# Fitting a nanobody to a charged site on bacterial pyruvate kinase

The site on this bacterial pyruvate kinase sequence posed a problem of mixed chemistry. Acidic and basic side chains lay among aromatic and aliphatic ones, so a binder had to cover hydrophobic surface without stranding a charge or meeting it with a like one. All structures and outcomes here, whether gains, losses or ties, were computational estimates rather than measurements.

Target sequence: MKKRKGIIDRIEEKWVVVEFDDGMRDILISRFPMTVESGDVIWMDEYGHIEKDDRERQRLSNEIDELMEELWED

Starting nanobody: QVQLVESGGGLVQAGGSLRLSCAASGRTRSIAAMGWFRQAPGKEREIVGAINLFFGTIYYADSVRGRVTISRDYAQNTVYLQMNSLKPEDTAVYYCAARADVPLRTGREPSDYDYWGQGTQVTVSS

A model of the two together, with the target as the first chain:
């Protein structure tokens, strides 16, 4: 089963703007089975099913925090 | 929110070829799939083929398999239907249709599509 990862860029009224590896797409907010916000990671399959990936969002956040800690002194 | 305009129809001799175009305008980033349908006099509207614009998957109906090709122009928001080896039975009004926001893998029924063009007539003479 094929899936593609997207990252929520922003929400414009009834449209969710999602960034995929080939560009931005507008998806109706009513198509999301859960609440989403900017920065959320989602997966969409060939049937249009959408899942939110809290694990991947947390993993990316942790990687960023680790990089920032390496850049900061005192 | 999406407008579709078909073009390229006309009269052609049997065995000939035509390329139909479907230009989309409006909120085109929301289009996830596009389909081509046709309706001959006294018949129901039937699928010719469809393309999932998100995964790139293409479906062709058995009645046209091997004689048509669907392609797209990413920059122009345009989908094409190339028809070859045309037969008098291909005579119909051809419609472009679009599915918004999420793709359907099987998108083969008219009810699977949210937006429709006005159609373009294709007439194949013997």
């Amino acid at each position: 089963m094929k899936k593609r990862k997207g990252i929520i860029d922003r929400i414009e009224e009834k449209w969710v703007v999602v960034e995929f590896d080939d560009g931005m797409r507008d998806i109706l907010i009513s198509r999301f089975p859960m609440t989403v916000e900017s920065g959320d990671v989602i997966w969409m399959d060939e049937y249009g099913h959408i899942e939110k990936d809290d694990r991947e969002r947390q993993r990316l956040s942790n990687e960023i925090d680790e990089l920032m800690e390496e850049l900061w002194e005192d | 929110q999406v407008q579709l305009v078909e073009s390229g129809g006309g009269l052609v001799q049997a065995g000939g070829s035509l390329r139909l175009s479907c230009a989309a305008s409006g909120r085109t980033r929301s289009i996830a799939a596009m389909g081509w349908f046709r309706q001959a006099p006294g018949k129901e509207r039937e699928i010719v083929g469809a393309i999932n614009l998100f995964f790139g998957t293409i479906y062709y109906a058995d009645s046209v398999r091997g004689r048509v090709t669907i392609s797209r122009d990413y920059a122009q928001n345009t989908v094409y239907l190339q028809m070859n080896s045309l037969k008098p039975e291909d005579t119909a009004v051809y419609y472009c249709a679009a599915r918004a926001d999420v793709p359907l893998r099987t998108g083969r029924e008219p009810s699977d599509y949210d937006y429709w063009g006005q159609g373009t007539q294709v007439t194949v003479s013997s």

Numbering runs sequentially along each chain, not by an antibody scheme. Every replacement was in the nanobody, and each contact names the nanobody residue first and its target partner second. The starting design was the first running best.

## Variant 1: Ser30→Thr and Leu53→Val

Ser30 in CDR1 rested on the target's Trp15, and Leu53 in CDR2 made a backbone hydrogen bond to Arg25. The bottom line was no predicted change in binding, so the starting design stayed. Thr30 hydrogen-bonded to the Asp26 backbone while Val53 only grazed Arg25, perhaps an even trade.

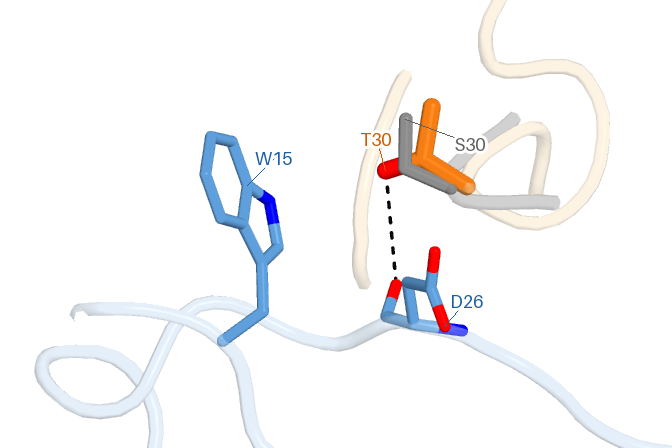
Ser30→Thr near target Trp15 and Asp26, with the old side chain gray, the new one orange and target residues blue. In every panel, a dashed line is a polar contact in that particular model; the text goes by what most predictions agree on, which may be fewer bonds.

## Variant 2: Phe54→His and Arg105→Tyr

Phe54 in CDR2 lay against Arg4, Phe20, Arg25 and Met44. Arg105 in CDR3 touched Tyr47 and formed a salt bridge with Glu46. Applied to the running best, the pair was predicted to favor binding and was carried forward.

His54 added a hydrogen bond to Arg4, which a phenyl ring cannot make. Tyr105 kept both neighbors and bonded backbone to backbone with Glu46, and Thr57 also hydrogen-bonded to Glu46. The new bonds may have helped, but neither replacement could be credited alone.

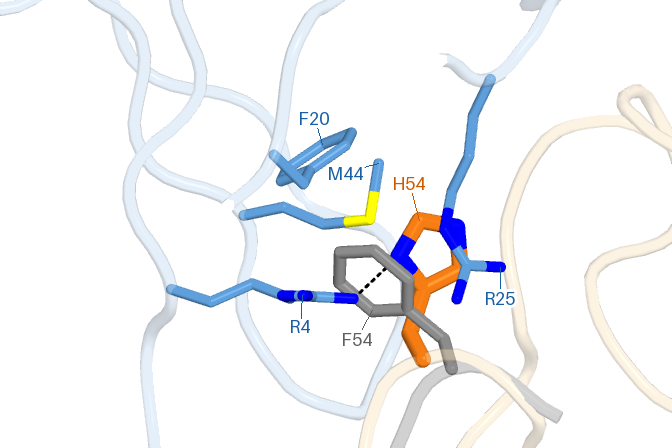
Phe54→His among target Arg4, Phe20, Arg25 and Met44.

## Variant 3: His54→Phe and Pro103→Asp

His54 hydrogen-bonded to Arg4, while Pro103 in CDR3 sat against Met44 and Gly48 and shared a backbone hydrogen bond with the latter. Engineered into the running best, these replacements loosened modelled binding and were dropped. Phe54 lost the side-chain bond and Asp103 merely brushed Tyr47, suggesting that proline's contacts had been surrendered for little return.

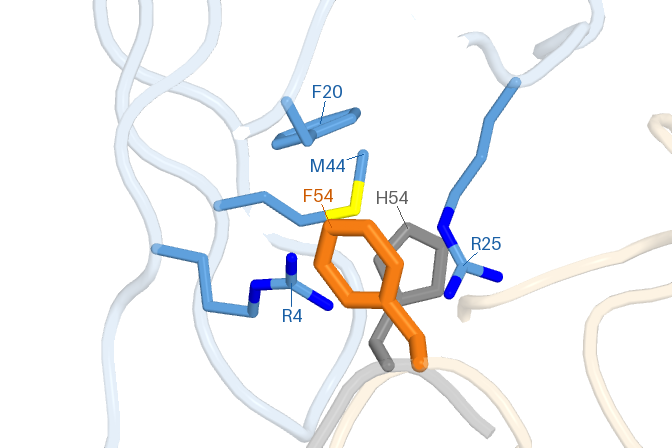
His54→Phe beside target Arg4, Phe20, Arg25 and Met44.

## Variant 4: Arg29→Ser and Leu104→Phe

Arg29 in CDR1 touched Met24 and formed a salt bridge with Asp26, but lay near the like-charged Arg10. Leu104 in CDR3 skimmed Glu46 and Tyr47. Predicted recognition of the target was poorer than in the running best, which stood. Ser29 hydrogen-bonded to Asp26, and Phe104 found no lasting partner. Relief from repulsion apparently did not repay the lost contacts in this setting.

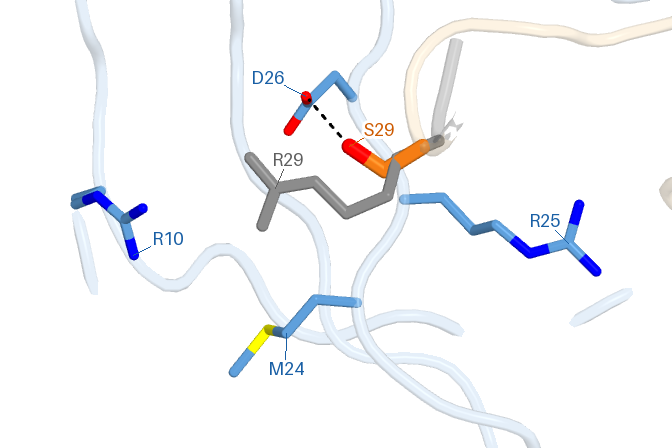
Arg29→Ser with target Arg10, Met24, Arg25 and Asp26.

## Variant 5: Ala100→Glu and Pro103→Asp

Ala100 in CDR3 hardly reached Arg31, and Pro103 lay against Met44 and Gly48. The bottom line was greatly improved predicted binding, and this became the running best.

Glu100 settled against Trp15, Asp103 moved against Arg31, and Arg27 gained a salt bridge with Glu12. An acid beside arginine is a natural match, yet Asp103 had also appeared in the weaker variant 3. Its value probably depended on the accompanying residues and the pose.

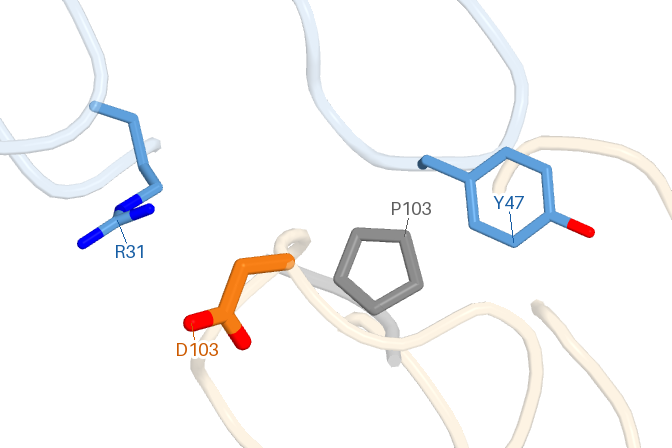
Pro103→Asp near target Arg31 and Tyr47, with the old binder laid onto the new pose.

## Variant 6: Arg29→Ser and Leu104→Phe

Arg29 still paired with Asp26 close to Arg10, and Leu104 grazed Glu46. Applied to the new running best, the pair favored computed binding and was kept.

Ser29 again hydrogen-bonded to Asp26, and Phe104 stayed peripheral. This time, however, Glu100 gained a salt bridge with Lys14, Val102 reached Ile27, and Asp103 reached Tyr47. The benefit plausibly came through CDR3, including a charge pair unavailable to variant 4.

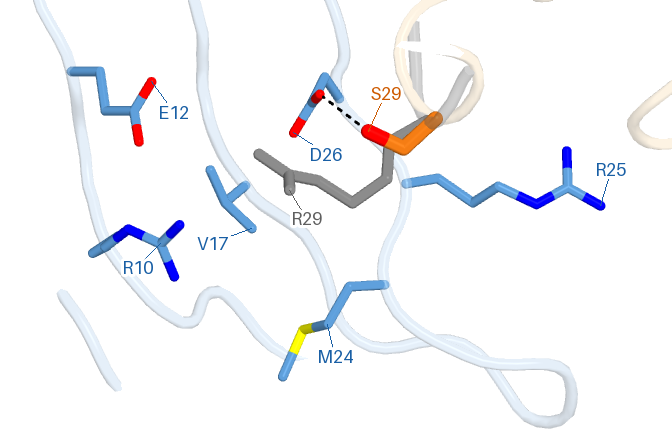
Arg29→Ser amid target Arg10, Glu12, Val17, Met24, Arg25 and Asp26.

## Variant 7: Ser30→His and Glu100→Asp

Ser30 and Glu100 both touched Trp15, and Glu100 paired with Lys14. Introduced together, the replacements sharply loosened predicted binding and were discarded. No reliable pose emerged. Histidine may have crowded the tryptophan, or the shorter aspartate may have fallen short of the lysine.

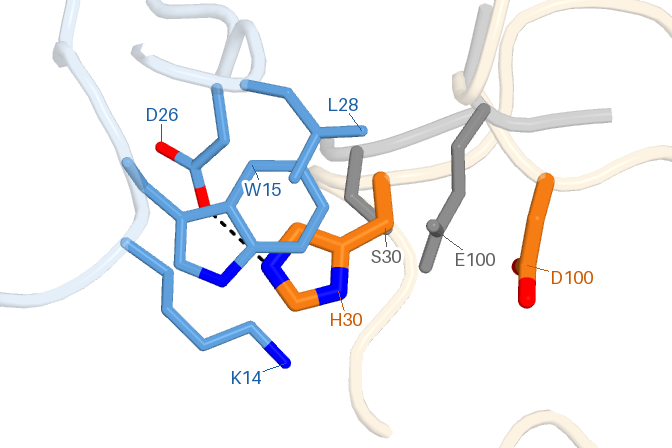
Ser30→His and Glu100→Asp with target Lys14, Trp15, Asp26 and Leu28.

## Variant 8: Ser29→Thr and Val102→Phe

Ser29 hydrogen-bonded to Asp26, and Val102 in CDR3 nestled among Ile27, Arg31, Met44 and Gly48. Modelled recognition was poorer than in the running best, which remained. Thr29 kept serine's bonds and Phe102 added Ile50, although His54 stopped packing against Arg4. The contacts did not clearly explain the loss.

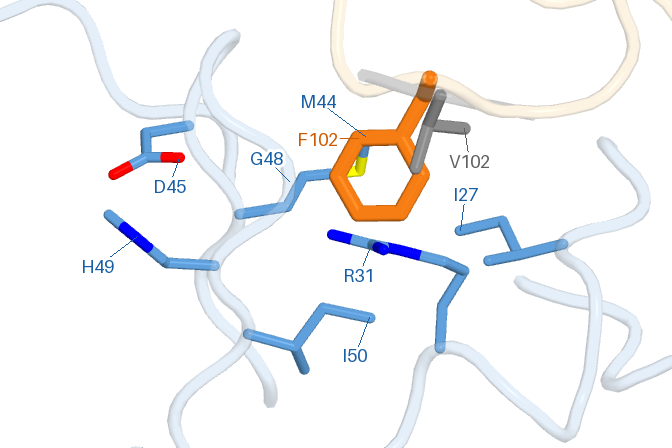
Val102→Phe among target Ile27, Arg31, Met44, Asp45, Gly48, His49 and Ile50.

## Variant 9: His54→Phe and Thr106→Gln

His54 hydrogen-bonded to Arg4, whereas Thr106 in CDR3 had no stable contact. On balance, predicted binding was unaffected, and neither replacement was adopted. Phe54 bonded to Arg4 through the backbone and added Ile27, while Gln106 stayed free. Either ring seemed to suit position 54.

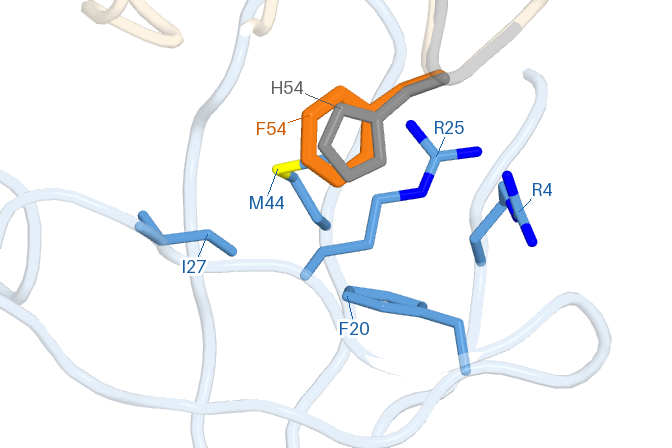
His54→Phe with target Arg4, Phe20, Arg25, Ile27 and Met44.

## Variant 10: His54→Phe and Tyr105→Arg

His54 bonded to Arg4, and Tyr105 lay along Glu46 and Tyr47, hydrogen-bonding to the former. Applied to the running best, this reversal of variant 2 was computed to be binding-neutral and was not retained. Arg105 kept Tyr47 but approached the like-charged Arg31. New contacts from Phe54 to Ile27 and from Phe104 to Glu46 and Tyr47 may have compensated.

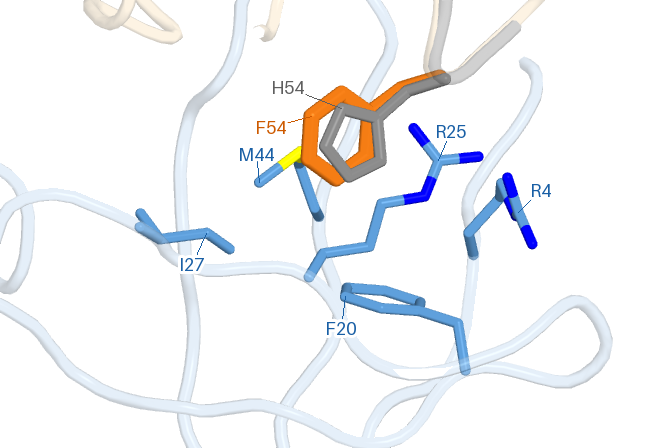
His54→Phe against target Arg4, Phe20, Arg25, Ile27 and Met44.

## Variant 11: Arg27→Trp and Asp101→Met

Arg27 in CDR1 lay on Trp15 and bridged Glu12 and Asp26, while Asp101 in CDR3 paired with Arg31. Built into the running best, the replacements greatly loosened modelled binding and were rejected. The pose became uncertain, probably because neutral side chains could not sustain those salt bridges.

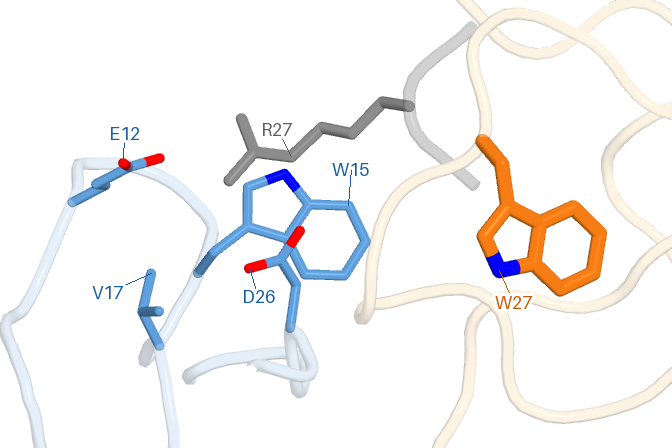
Arg27→Trp near target Glu12, Trp15, Val17 and Asp26, with the variant laid onto the earlier design's pose.

## Variant 12: Ser29→Arg and Phe104→Tyr

Ser29 hydrogen-bonded to Asp26, and Phe104 grazed Glu46. Predicted recognition was far poorer than in the running best, which stood. Tyr104 remained marginal. Arg29 regained its salt bridge with Asp26 but again neared Arg10, and Glu100 lost Lys14. This mirrored variant 6, suggesting that arginine here fitted poorly with the acidic CDR3.

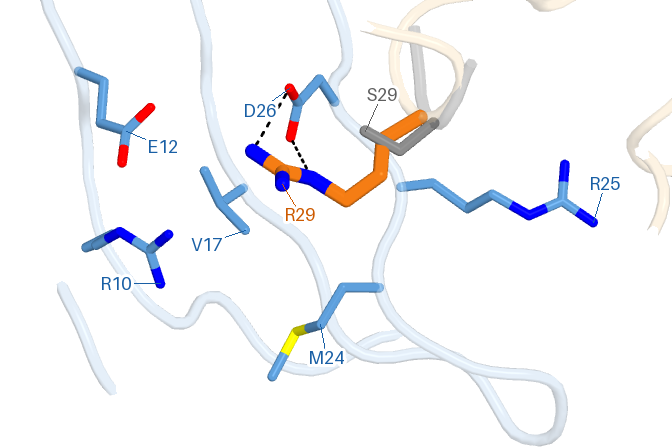
Ser29→Arg amid target Arg10, Glu12, Val17, Met24, Arg25 and Asp26.

## Variant 13: Ser30→Asn and Phe55→Asn

Ser30 touched Trp15, while Phe55 in CDR2 spanned Lys2, Lys3, Arg4, Met44, Asp45 and Glu46. The bottom line was much poorer predicted binding, and both were dropped. No dependable pose was found. Small, polar asparagine probably could not cover the ring's broad patch, though position 30 may have contributed.

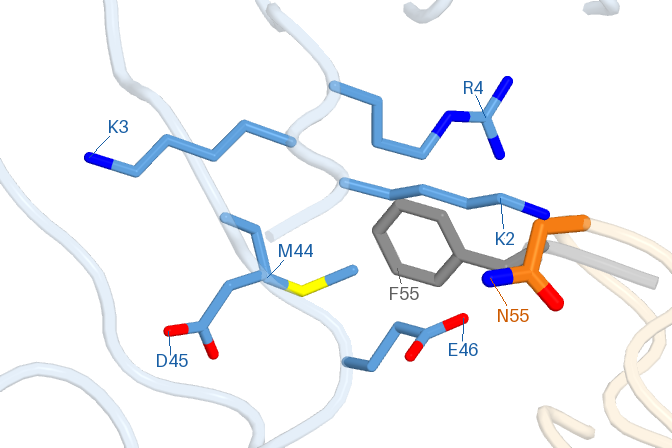
Phe55→Asn by target Lys2, Lys3, Arg4, Met44, Asp45 and Glu46, with the variant laid onto the earlier design's pose.

## Variant 14: Val102→Gly and Phe104→Arg

Val102 sat among Ile27, Arg31, Met44 and Gly48, and Phe104 skimmed Glu46. Applied to the running best, the pair strongly disfavored computed binding and was set aside. The complex had no well-defined pose. Glycine presumably removed hydrophobic packing and slackened the loop, while arginine's share was unknown.

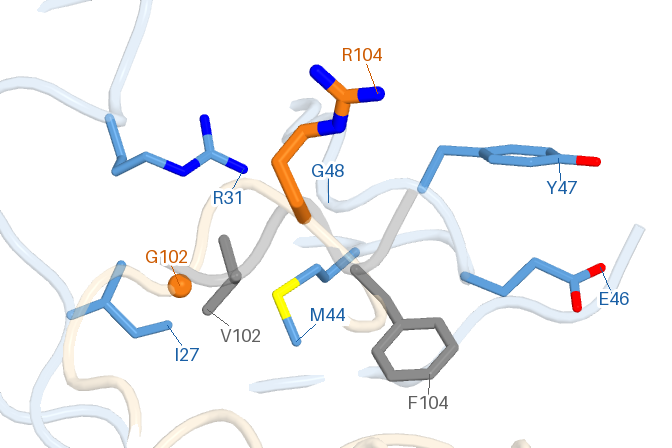
Val102→Gly and Phe104→Arg with target Ile27, Arg31, Met44, Glu46, Tyr47 and Gly48.

## Variant 15: Ser30→Leu and Asp103→Thr

Ser30 rested on Trp15, and Asp103 touched Tyr47 and formed a salt bridge with Arg31. Engineered into the running best, these replacements severely loosened predicted binding and were discarded. Leu30 touched Trp15 and Asp26, but Glu100 lost both Trp15 and Lys14, and Thr103 met Arg31 without a charge. Losing those ion pairs was the likely cost.

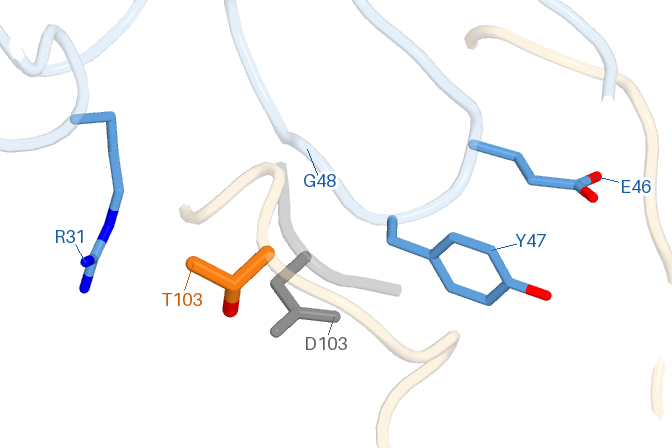
Asp103→Thr near target Arg31, Glu46, Tyr47 and Gly48.

## Variant 16: Arg27→Met and Tyr105→His

Arg27 bridged Glu12 and Asp26, and Tyr105 lay along Glu46 and Tyr47. Modelled recognition fell far below that of the running best, which remained, and no trustworthy pose resulted. Since position 105 had tolerated arginine, the missing charge at 27 was the stronger suspect, though it was not isolated.

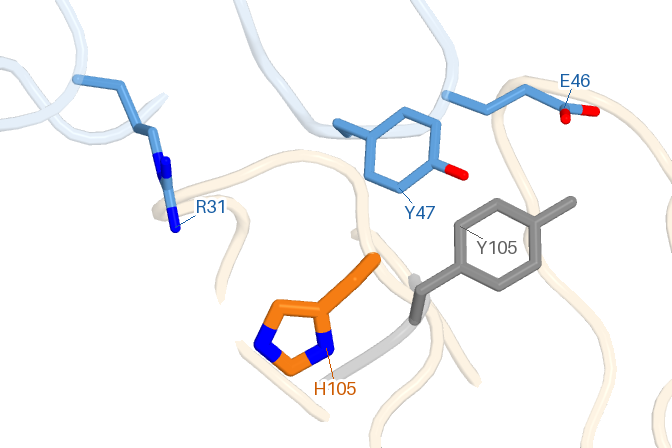
Tyr105→His near target Arg31, Glu46 and Tyr47, with the variant laid onto the earlier design's pose.

## Variant 17: Ser29→Glu and Tyr105→Asp

Ser29 hydrogen-bonded to Asp26, and Tyr105 to Glu46. The net result was much poorer predicted binding, so neither replacement was kept. The pose was unresolved, but each put an acid where the old residue had met a target acid, making repulsion a plausible cause.

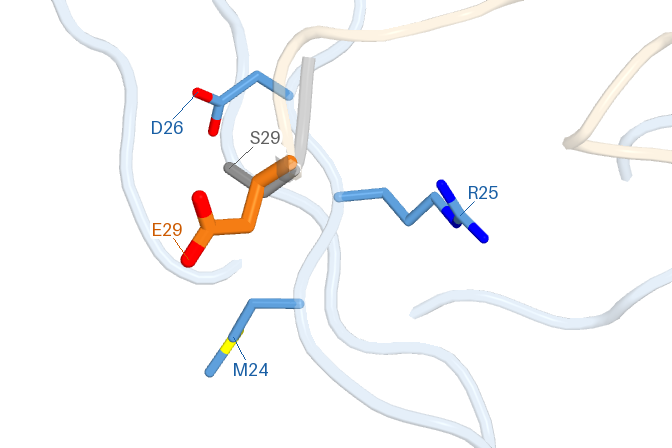
Ser29→Glu beside target Met24, Arg25 and Asp26.

## Variant 18: Leu53→Asn and Asp101→Leu

Leu53 made a backbone hydrogen bond to Arg25, and Asp101 paired with Arg31. Applied to the running best, the pair was predicted to strongly disfavor binding and was rejected. No credible pose emerged. As in variant 11, losing the acid at 101 may have mattered, although Asn53 could share the blame.

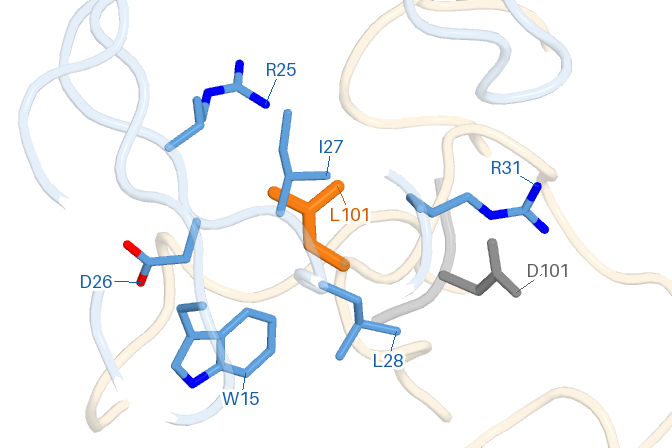
Asp101→Leu with target Trp15, Arg25, Asp26, Ile27, Leu28 and Arg31, with the variant laid onto the earlier design's pose.

## The resulting design

Variant 6 was the overall best, carrying Arg29→Ser, Phe54→His, Ala100→Glu, Pro103→Asp, Leu104→Phe and Arg105→Tyr. Its modelled interface was confident, and its predicted binding was far better than the starting design's.

Final nanobody: QVQLVESGGGLVQAGGSLRLSCAASGRTSSIAAMGWFRQAPGKEREIVGAINLHFGTIYYADSVRGRVTISRDYAQNTVYLQMNSLKPEDTAVYYCAAREDVDFYTGREPSDYDYWGQGTQVTVSS

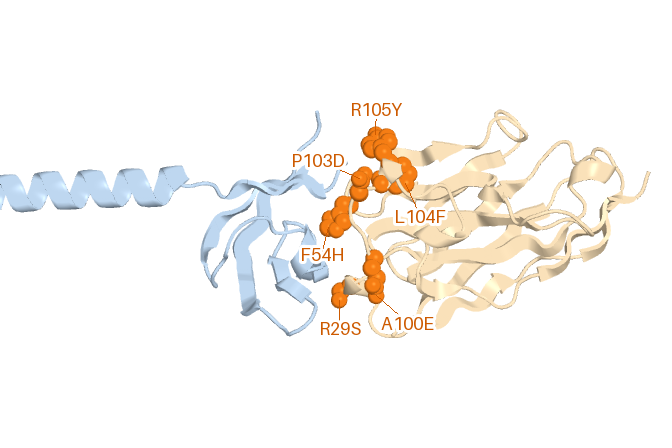
The final complex, with the target pale blue, the binder pale orange and side chains that differ from the start as orange spheres.

## What the target wanted

The predictions favored matched charges around a hydrophobic center. Nanobody Arg27 served the target's Glu12 and Asp26, Glu100 reached Lys14, and Asp101 and Asp103 shared Arg31. Packing came from a compact Val102 against Ile27 and Met44, a broad Phe55, and either histidine or phenylalanine at 54. Once CDR3 carried its added acids, serine was favored at 29, facing Asp26. Position 30 seemed to prefer a small side chain beside Trp15, and 105 accepted tyrosine or arginine.

The predictions argued against neutralizing the salt-bridging residues, placing acids opposite the target's Asp26 or Glu46, shrinking position 55, enlarging position 30 beyond threonine, and putting glycine or phenylalanine at 102. Because replacements always came in pairs, these preferences remained inferences, and the same pair could help in one background and hurt in another.